Client: What is the target?

Consultant: It is 40S ribosomal protein S15a from Phaeomonas parva, a component of the small ribosomal subunit.

Client: The binder is a nanobody. Where is the site, given these sequences?

Target: MVRMSTLADALKTISNAEKRGKRQVVVRPCSKVIIKFLQYMQKNGYIGEFTVVDDHRAGKIVVELTGRINKCGIISPRFDASVADMEKWTNSLLPSRQFGHVMLTTTFGIMDHHEARRRKTGGKIIGFFY

Starting nanobody: QVQLQESGGGLVQAGGSLRLSCAASGRTSSLFWMGWFRQAPGKEREFVTAIILDGGLTNYADSVKGRFTISRDNAKNTAYLQMNSLKPEDTAVYYCAGEGLGGNIEGGFPKYWGQGTQVTVSS

Here is the predicted structure of the unmutated complex.
């Protein structure tokens, strides 16, 4: 089982800051998976801008919070989700069919379930936000 | 907060079958999935299978697909692993495991674990 602790820690930090009404939060370390997750959250209006900061270590990310996140987190282990089962996964993980995003790693990269459906690809589920 | 208790391990001949059970107690409403990992002598603990408690979606490691079936009885807070067509390579300690939605994962493993039950498949 591959370790997922840095993404889980980042999403927990964001979720806690959102609950406390903070306008900004710092997450560490910077990683490709964390950045991609944040890009999808930003693109879909769940967070504001974020900035990668070189701290001469593994980096950090400063994230603007908008109060629009209800919940986010990882799913472990990374369950295989086929195209045929995608609807069942979204029904299990999200509060409604039209609300929220399931994040996957696929052979085409990290994406949400909407993009995975458009590409007709399955993948491994890594997390969610709504 | 959640305790997991396995049962059903033992010695079985190759080609045989065995059924494991895992009962959850404590704050079981916080569980999102239950499943099994296994650890053969000298190897790392590896994922075998899991079931999502709400809705019943399952995943299986490639090495057990078609031979193992996971199911659950939510009223009893119990997951079952039916192991068919067992091979000597399936010999391992089998650990029940579980985690909540968005749970805190330390070291890449779920938070809740059973004590393990030995499964031995003889040639």
């Amino acid at each position: 089982m591959v370790r997922m602790s840095t993404l889980a820690d980042a999403l927990k930090t964001i979720s806690n800051a959102e609950k406390r009404g903070k306008r900004q939060v710092v997450v560490r370390p910077c990683s490709k998976v964390i950045i991609k997750f944040l890009q999808y959250m930003q693109k879909n209006g769940y967070i504001g801008e974020f900035t990668v900061v070189d701290d001469h270590r593994a980096g950090k990310i400063v994230v603007e919070l908008t109060g629009r996140i209800n919940k986010c987190g990882i799913i472990s282990p990374r369950f295989d989700a086929s195209v045929a089962d995608m609807e069942k996964w979204t029904n299990s993980l999200l509060p409604s069919r039209q609300f929220g995003h399931v994040m996957l790693t696929t052979t085409f990269g990290i994406m949400d379930h909407h993009e995975a459906r458009r590409r007709k690809t399955g993948g491994k589920i890594i997390g969610f936000f709504y | 907060q959640v305790q997991l208790q396995e049962s059903g391990g033992g010695l079985v001949q190759a080609g045989g079958s065995l059924r494991l059970s895992c009962a959850a107690s404590g704050r079981t409403s916080s569980l999102f999935w239950m499943g099994w990992f296994r650890q053969a002598p000298g190897k790392e603990r590896e994922f075998v299978t899991a079931i999502i408690l709400d809705g019943g979606l399952t995943n299986y490691a490639d090495s057990v697909k078609g031979r193992f079936t996971i199911s659950r009885d939510n009223a009893k807070n119990t997951a079952y692993l039916q192991m068919n067509s067992l091979k000597p390579e399936d010999t391992a300690v089998y650990y029940c495991a579980g985690e909540g939605l968005g749970g805190n994962i330390e070291g890449g493993f779920p938070k809740y674990w059973g004590q393990g039950t030995q499964v031995t498949v003889s040639s």

Consultant: It spans the target's helical stretches K12 to K19 and D85 to L93, the strand and loop from K71 to D80, and F128. Numbering is sequential along each chain, with no antibody scheme. Every structure and outcome here is computed, and none comes from an assay. Each round's substitutions are made in the nanobody and compared with the parent, the best design so far.

Client: Would D54L with L101Y bind more weakly than the starting design, or more strongly?

Consultant: More weakly, by prediction, so both are dropped. The pair removes a charge from CDR2 and puts an aromatic ring in CDR3. Neither design has a reliable pose, so contacts cannot explain the result.

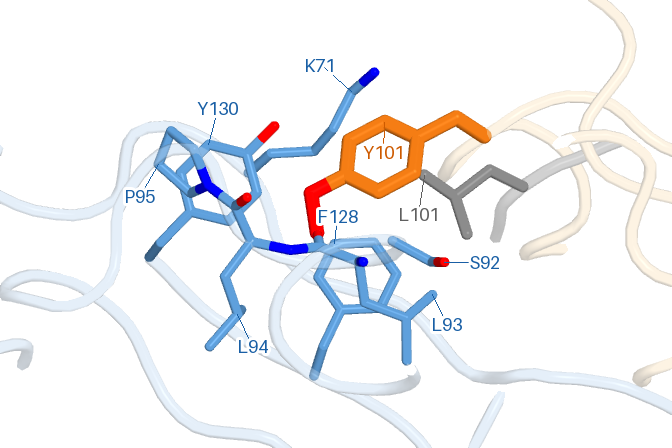
L101Y near target K71, L93 and F128, with the old side chain gray, the new one orange and target residues blue, as in every close-up. In every panel, a dashed line is a polar contact in that particular model; a bond that most other predictions lack is treated as absent in the text.

Client: Does L57F reduce binding?

Consultant: No, predicted binding holds, and the parent stays. This CDR2 position seems to tolerate a larger hydrophobic side chain, though the pose remains uncertain.

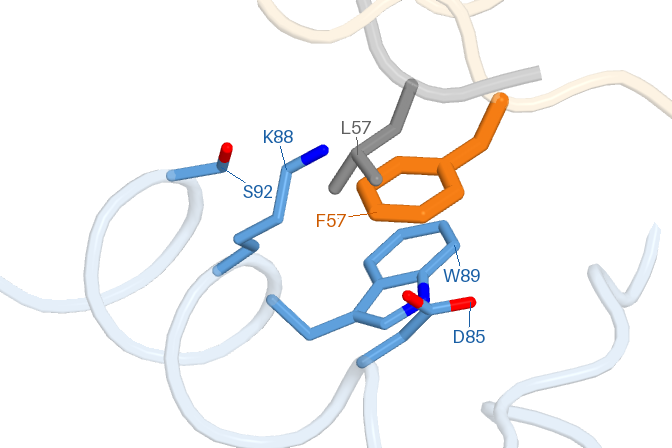
L57F with target D85, K88, W89 and S92.

Client: Would L101A with N104Y bind less well than the parent?

Consultant: Yes, it is expected to bind less well, and is set aside. One CDR3 side chain shrinks and another grows, but without a dependable pose I cannot say which matters.

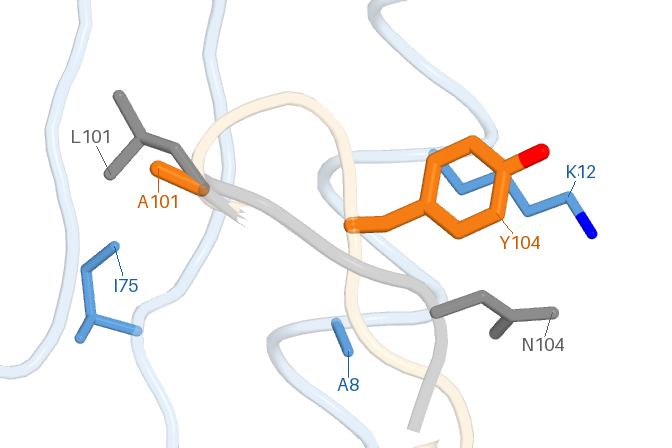
L101A and N104Y, with the old binder laid onto the new pose, near target A8, K12 and I75.

Client: Should E99Q go into affinity maturation?

Consultant: Yes, it seems to boost predicted binding, and it joins the parent. A pose now emerges, with Q99 in CDR3 grazing target S76. Glutamine keeps glutamate's length but drops the charge and can donate hydrogen bonds, which may suit a position facing target backbone.

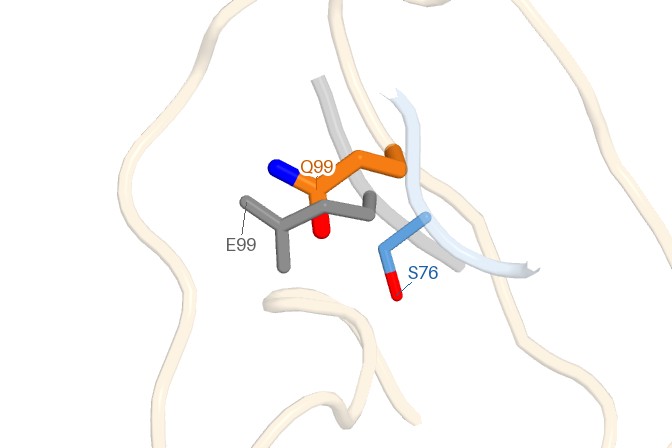
E99Q beside target S76.

Client: Would D54S bind more weakly or more strongly?

Consultant: More strongly, the predictions say, so it is kept. In CDR2, the backbone of D54 hydrogen-bonds to target S92, whereas S54 only brushes that residue. The gains lie elsewhere: framework F47 settles against target F79, and Q99 hydrogen-bonds to the backbone of target S76. A small, neutral side chain may let the nanobody seat better.

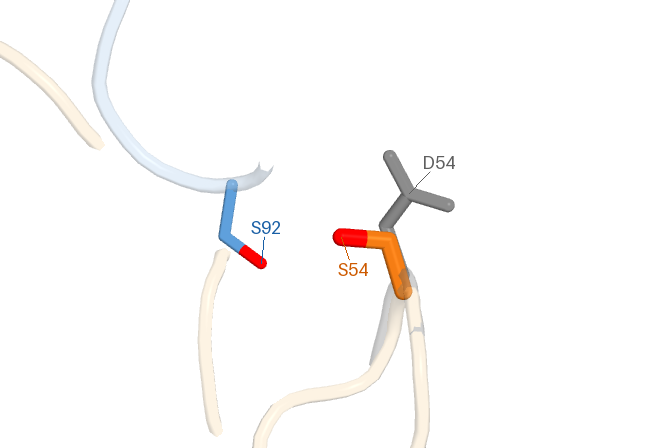
D54S beside target S92.

Client: Does P110E reduce binding?

Consultant: No, it increases predicted binding and is carried forward. P110 in CDR3 skims target S76, while E110 has no lasting contact, and the pose shifts. Nanobody F32 now meets target W89, F109 meets K12, and the backbone of N104 bonds to K19. In exchange, nanobody N59, I105 and G108 lose contacts with target D80, I74 and S76, respectively. Removing the rigid proline may let the loop rearrange.

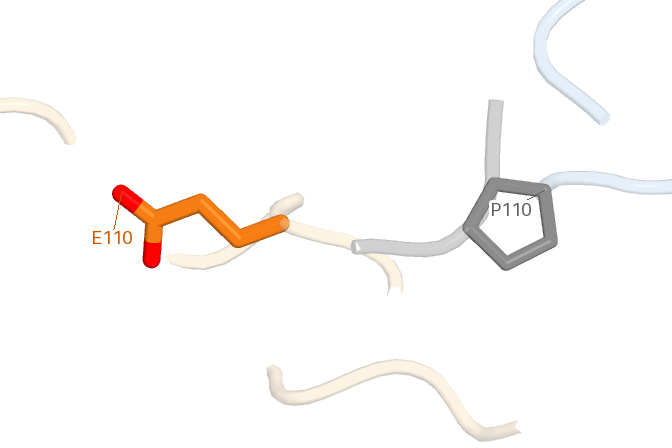
P110E, with the old binder laid onto the new pose and no target residue close enough to draw.

Client: Would L101F bind less well?

Consultant: Yes, far less well in the model, so leucine stays. L101 rests against target I75 and F128, and its backbone hydrogen-bonds to K71. Phenylalanine lies against K71 and F128 but loses I75 and that bond, and nanobody N104 loses its backbone bond to target K19. The ring apparently fits poorly enough to disturb the loop.

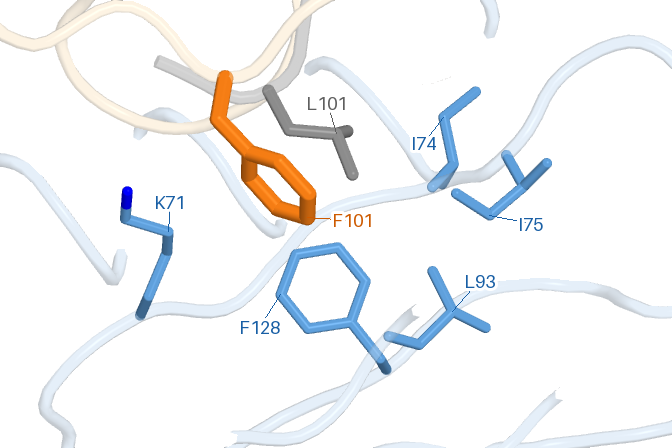
L101F among target K71, I74, I75, L93 and F128.

Client: Should G102E go into affinity maturation?

Consultant: It is optional, as predicted binding seems unaffected, and the parent is unchanged. Either residue at this CDR3 position only grazes target K71, so the opposite charges form no salt bridge. Nanobody F109 loses its contact with target K12 at no evident cost.

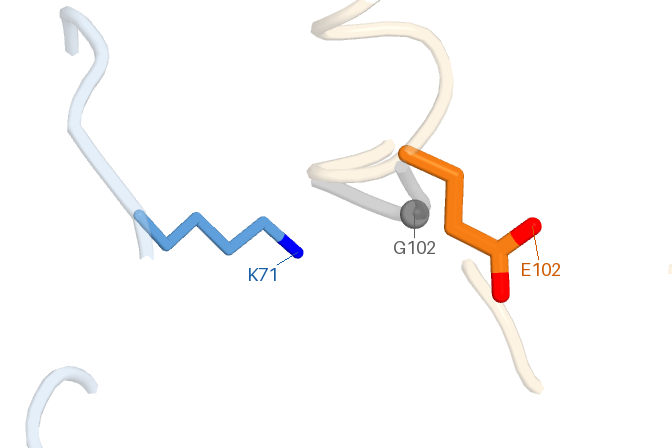
G102E beside target K71.

Client: Would G102E together with F109P bind more weakly or more strongly?

Consultant: More weakly, by prediction, so the pair is dropped. F109 lies against target K12 and G73, whereas neither P109 nor E102 holds a contact. Nanobody Q99 also loses its bond to the backbone of target I74, and N104 its bond to K19. Since G102E alone is neutral, I suspect the proline or the combination.

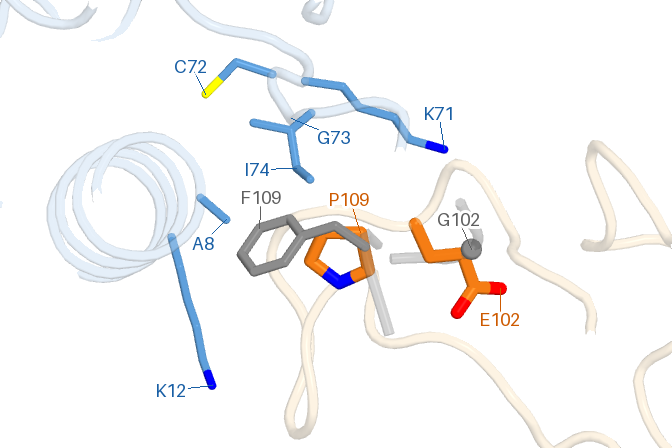
F109P and G102E near target K12 and K71 to I74.

Client: Does G100S with E106D reduce binding?

Consultant: No, computed binding increases, and both enter the parent. Position 100 in CDR3 has no lasting contact either way, and the shorter D106 gives up the contact E106 has with target K12. Nanobody F109 moves from target K12 to I74, while S54 loses a backbone bond to target S92. The more hydrophobic partner may suit F109, but neither substitution can be credited alone.

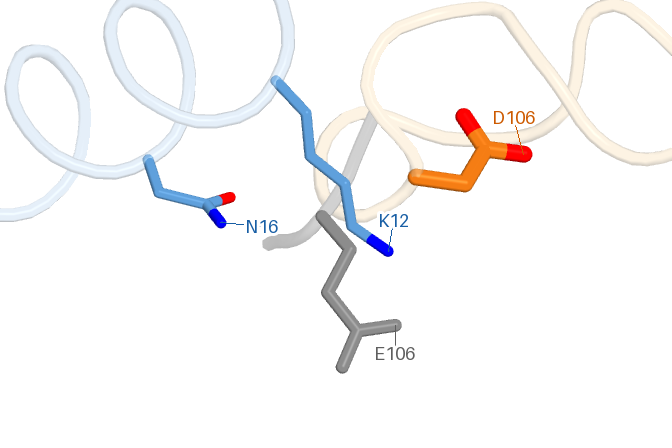
E106D near target K12 and N16.

Client: Would F32L with S54T bind less well?

Consultant: Yes, less well according to the prediction, so neither is kept. F32 in CDR1 spans target I75, W89, S92 and L93, while leucine reaches only I75 and L93. S54 hydrogen-bonds to target S92, and T54 does so through its backbone. Losing the aromatic contact with W89 is a plausible cause, though threonine may contribute.

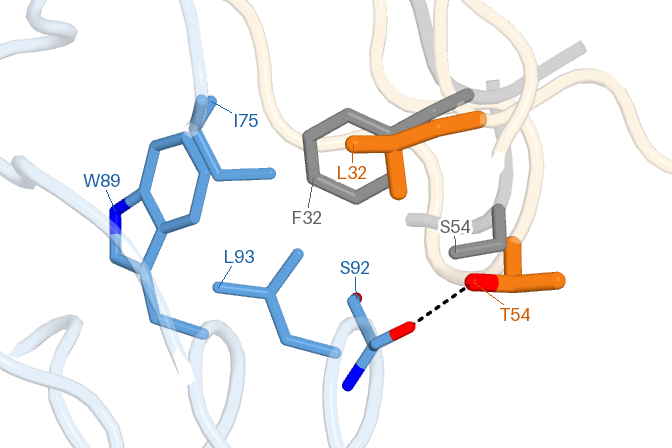
F32L and S54T with target I75, W89, S92 and L93.

Client: Should F109P alone go into affinity maturation?

Consultant: It is optional; modelled binding is about the same, and F109 stays. Phenylalanine here lies against target M4 and I74, and proline finds G73 and F128 instead. Those replacement contacts may explain why proline is tolerated this time, though both the parent and the accompanying substitution differ from before.

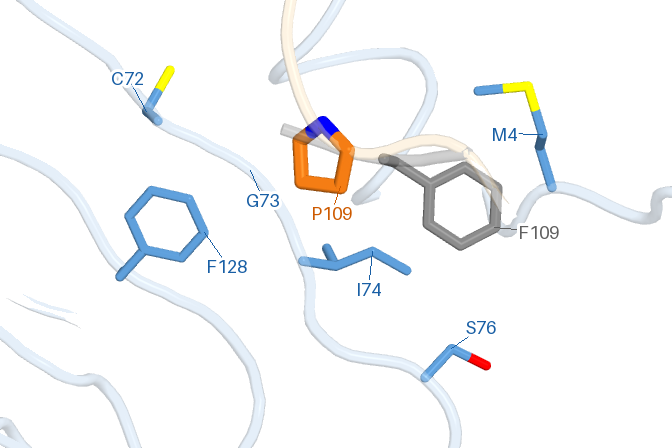
F109P among target M4, G73, I74 and F128.

Client: Would G55A with G102E bind more weakly or more strongly?

Consultant: More strongly, in the model, and both are carried forward. A55 in CDR2 lightly touches target S92, where glycine has no stable contact, and E102 still just grazes K71. Nanobody F109 leaves target I74 for K71, C72 and G73. Replacing glycines may steady the loops. G102E is neutral in an earlier parent, which hints at G55A, but alanine is never tried alone.

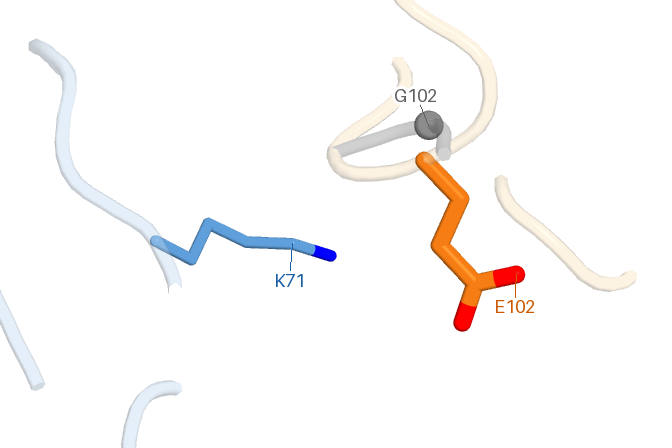
G102E next to target K71.

Client: Does L101A with G107L reduce binding?

Consultant: Yes, it sharply reduces predicted binding, and the parent stands. Alanine loses leucine's hold on target I75 and F128 and the backbone bond to K71, which it now only brushes. G107 skims target K12, S15, N16 and K19, while L107 keeps no contact. The pose shifts, and nanobody N59 comes off target D80. Lost hydrophobic contact, crowding beside the helix, or both could be responsible.

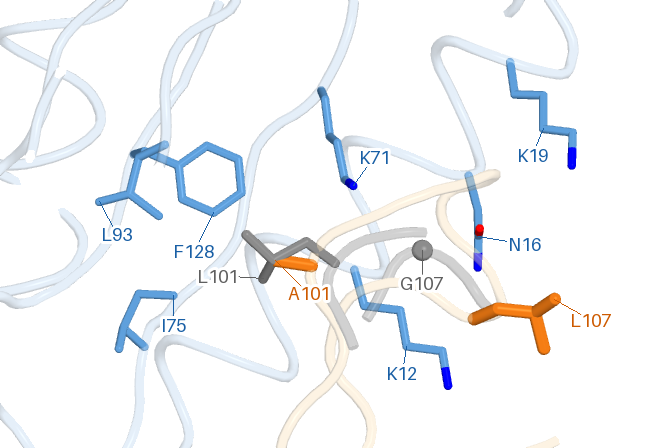
L101A and G107L with target K12, N16, K19, K71, I75 and F128.

Client: Would D106E with K111N bind less well?

Consultant: No, it is expected to bind about as well, so the parent stays. D106 bonds through its backbone to target N16, whereas E106 forms a salt bridge with R20. K111 in CDR3 hydrogen-bonds to target S76, and N111 to that residue's backbone. These look like even trades between polar contacts.

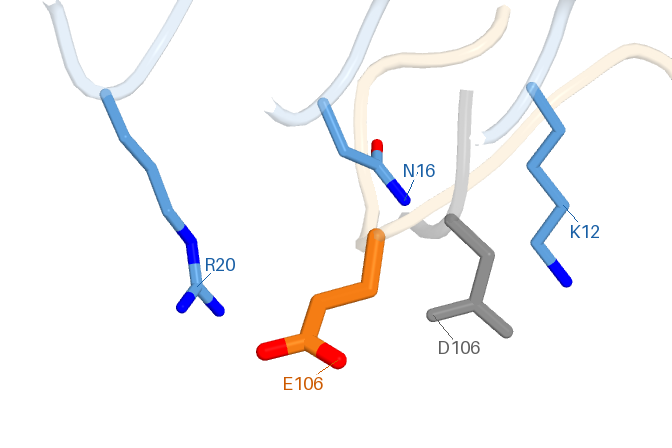
D106E near target K12, N16 and R20.

Client: Should W33L go into affinity maturation?

Consultant: No, it seems to undermine predicted binding severely. W33 in CDR1 hydrogen-bonds to the backbone of target S76 and lies against P77 and F79. Leucine lacks both the broad ring and its NH donor, and only grazes S76 and F79. Nanobody F32, F37 and F47 also lose target W89, P77 and F79, respectively. New contacts from nanobody N59 to target R78 and from F109 to I74 do not compensate. Tryptophan appears to support the whole aromatic cluster.

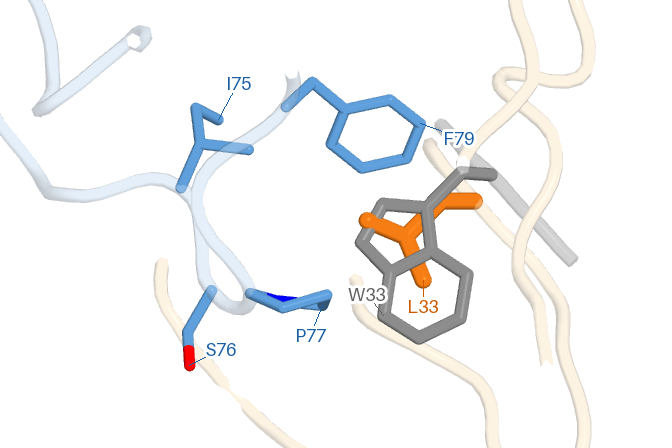
W33L against target I75, S76, P77 and F79.

Client: Would L101F bind more weakly or more strongly than the present parent?

Consultant: More weakly, by prediction, though the drop is smaller than before, and leucine is retained. The ring keeps target I75 and F128 and adds L93, but the backbone bond to K71 is lost again. Nanobody F109 also loses target K71 and F128. The extra bulk probably displaces the neighbouring loop.

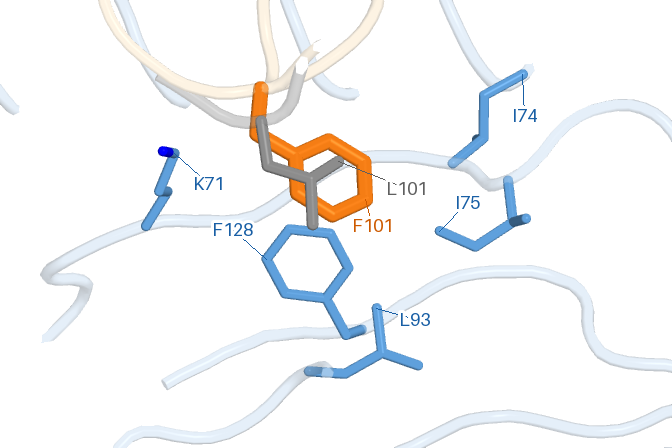
L101F surrounded by target K71, I74, I75, L93 and F128.

Client: Does D106E alone reduce binding?

Consultant: No, computed binding holds, and D106 stays. Both residues bond to target N16 through their backbone, which may be why side-chain length matters little. The salt bridge to R20 does not appear here.

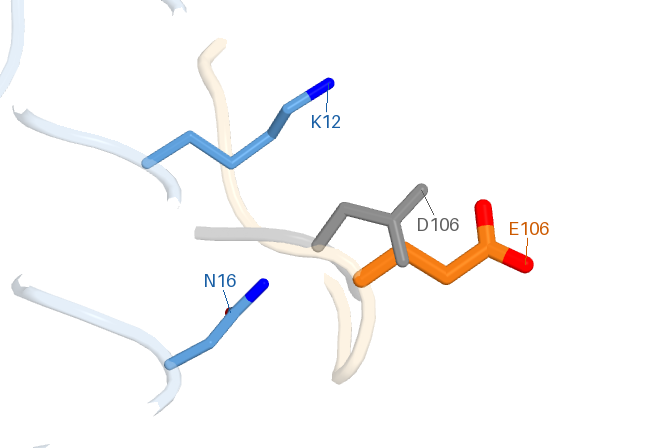
D106E beside target K12 and N16.

Client: Which design is best overall?

Consultant: The one carrying D54S, G55A, E99Q, G100S, G102E, E106D and P110E. It is predicted to bind far better than the start, with a confidently modelled interface.

Final nanobody: QVQLQESGGGLVQAGGSLRLSCAASGRTSSLFWMGWFRQAPGKEREFVTAIILSAGLTNYADSVKGRFTISRDNAKNTAYLQMNSLKPEDTAVYYCAGQSLEGNIDGGFEKYWGQGTQVTVSS

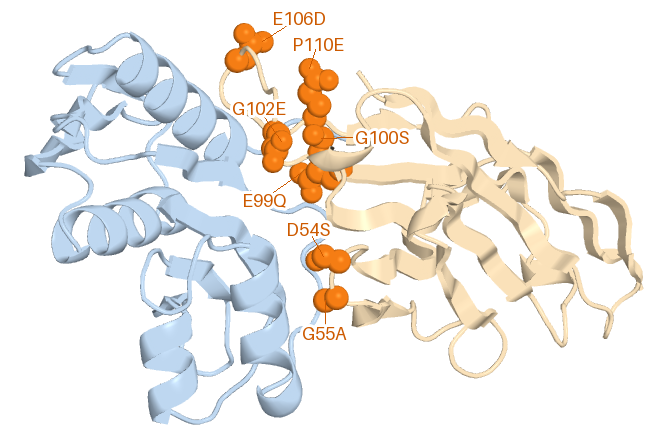
The final complex, with the target pale blue, the binder pale orange and side chains that differ from the start as orange spheres.

Client: So what does this target want from a binder?

Consultant: The predictions favor aromatic cover over target P77, F79 and W89. Nanobody W33 is central, supplying both a ring and a hydrogen bond to the S76 backbone. Framework F37 and F47 flank it, A50, I52, L57 and N59 extend the contact, and F32 bridges target I75 and W89. At 101 they favor leucine, which fits against target I75 and F128 while its backbone bonds to K71.

Around that core they favor neutral polar side chains: Q99 for the backbone of target I74 and S76, and a small serine at 54 for S92. Nanobody N104, D106 and K111 add hydrogen bonds to target K19, N16 and S76, respectively. Position 106 takes either acidic residue, 110 does better with glutamate than proline, and F109, lying along target K71 to G73, is replaceable in some settings.

They argue against leucine at 33, an aromatic ring at 101, and acidic residues at 54 or 99. Shrinking 32 or 101 and enlarging 107 also look risky, though those changes appear only in pairs.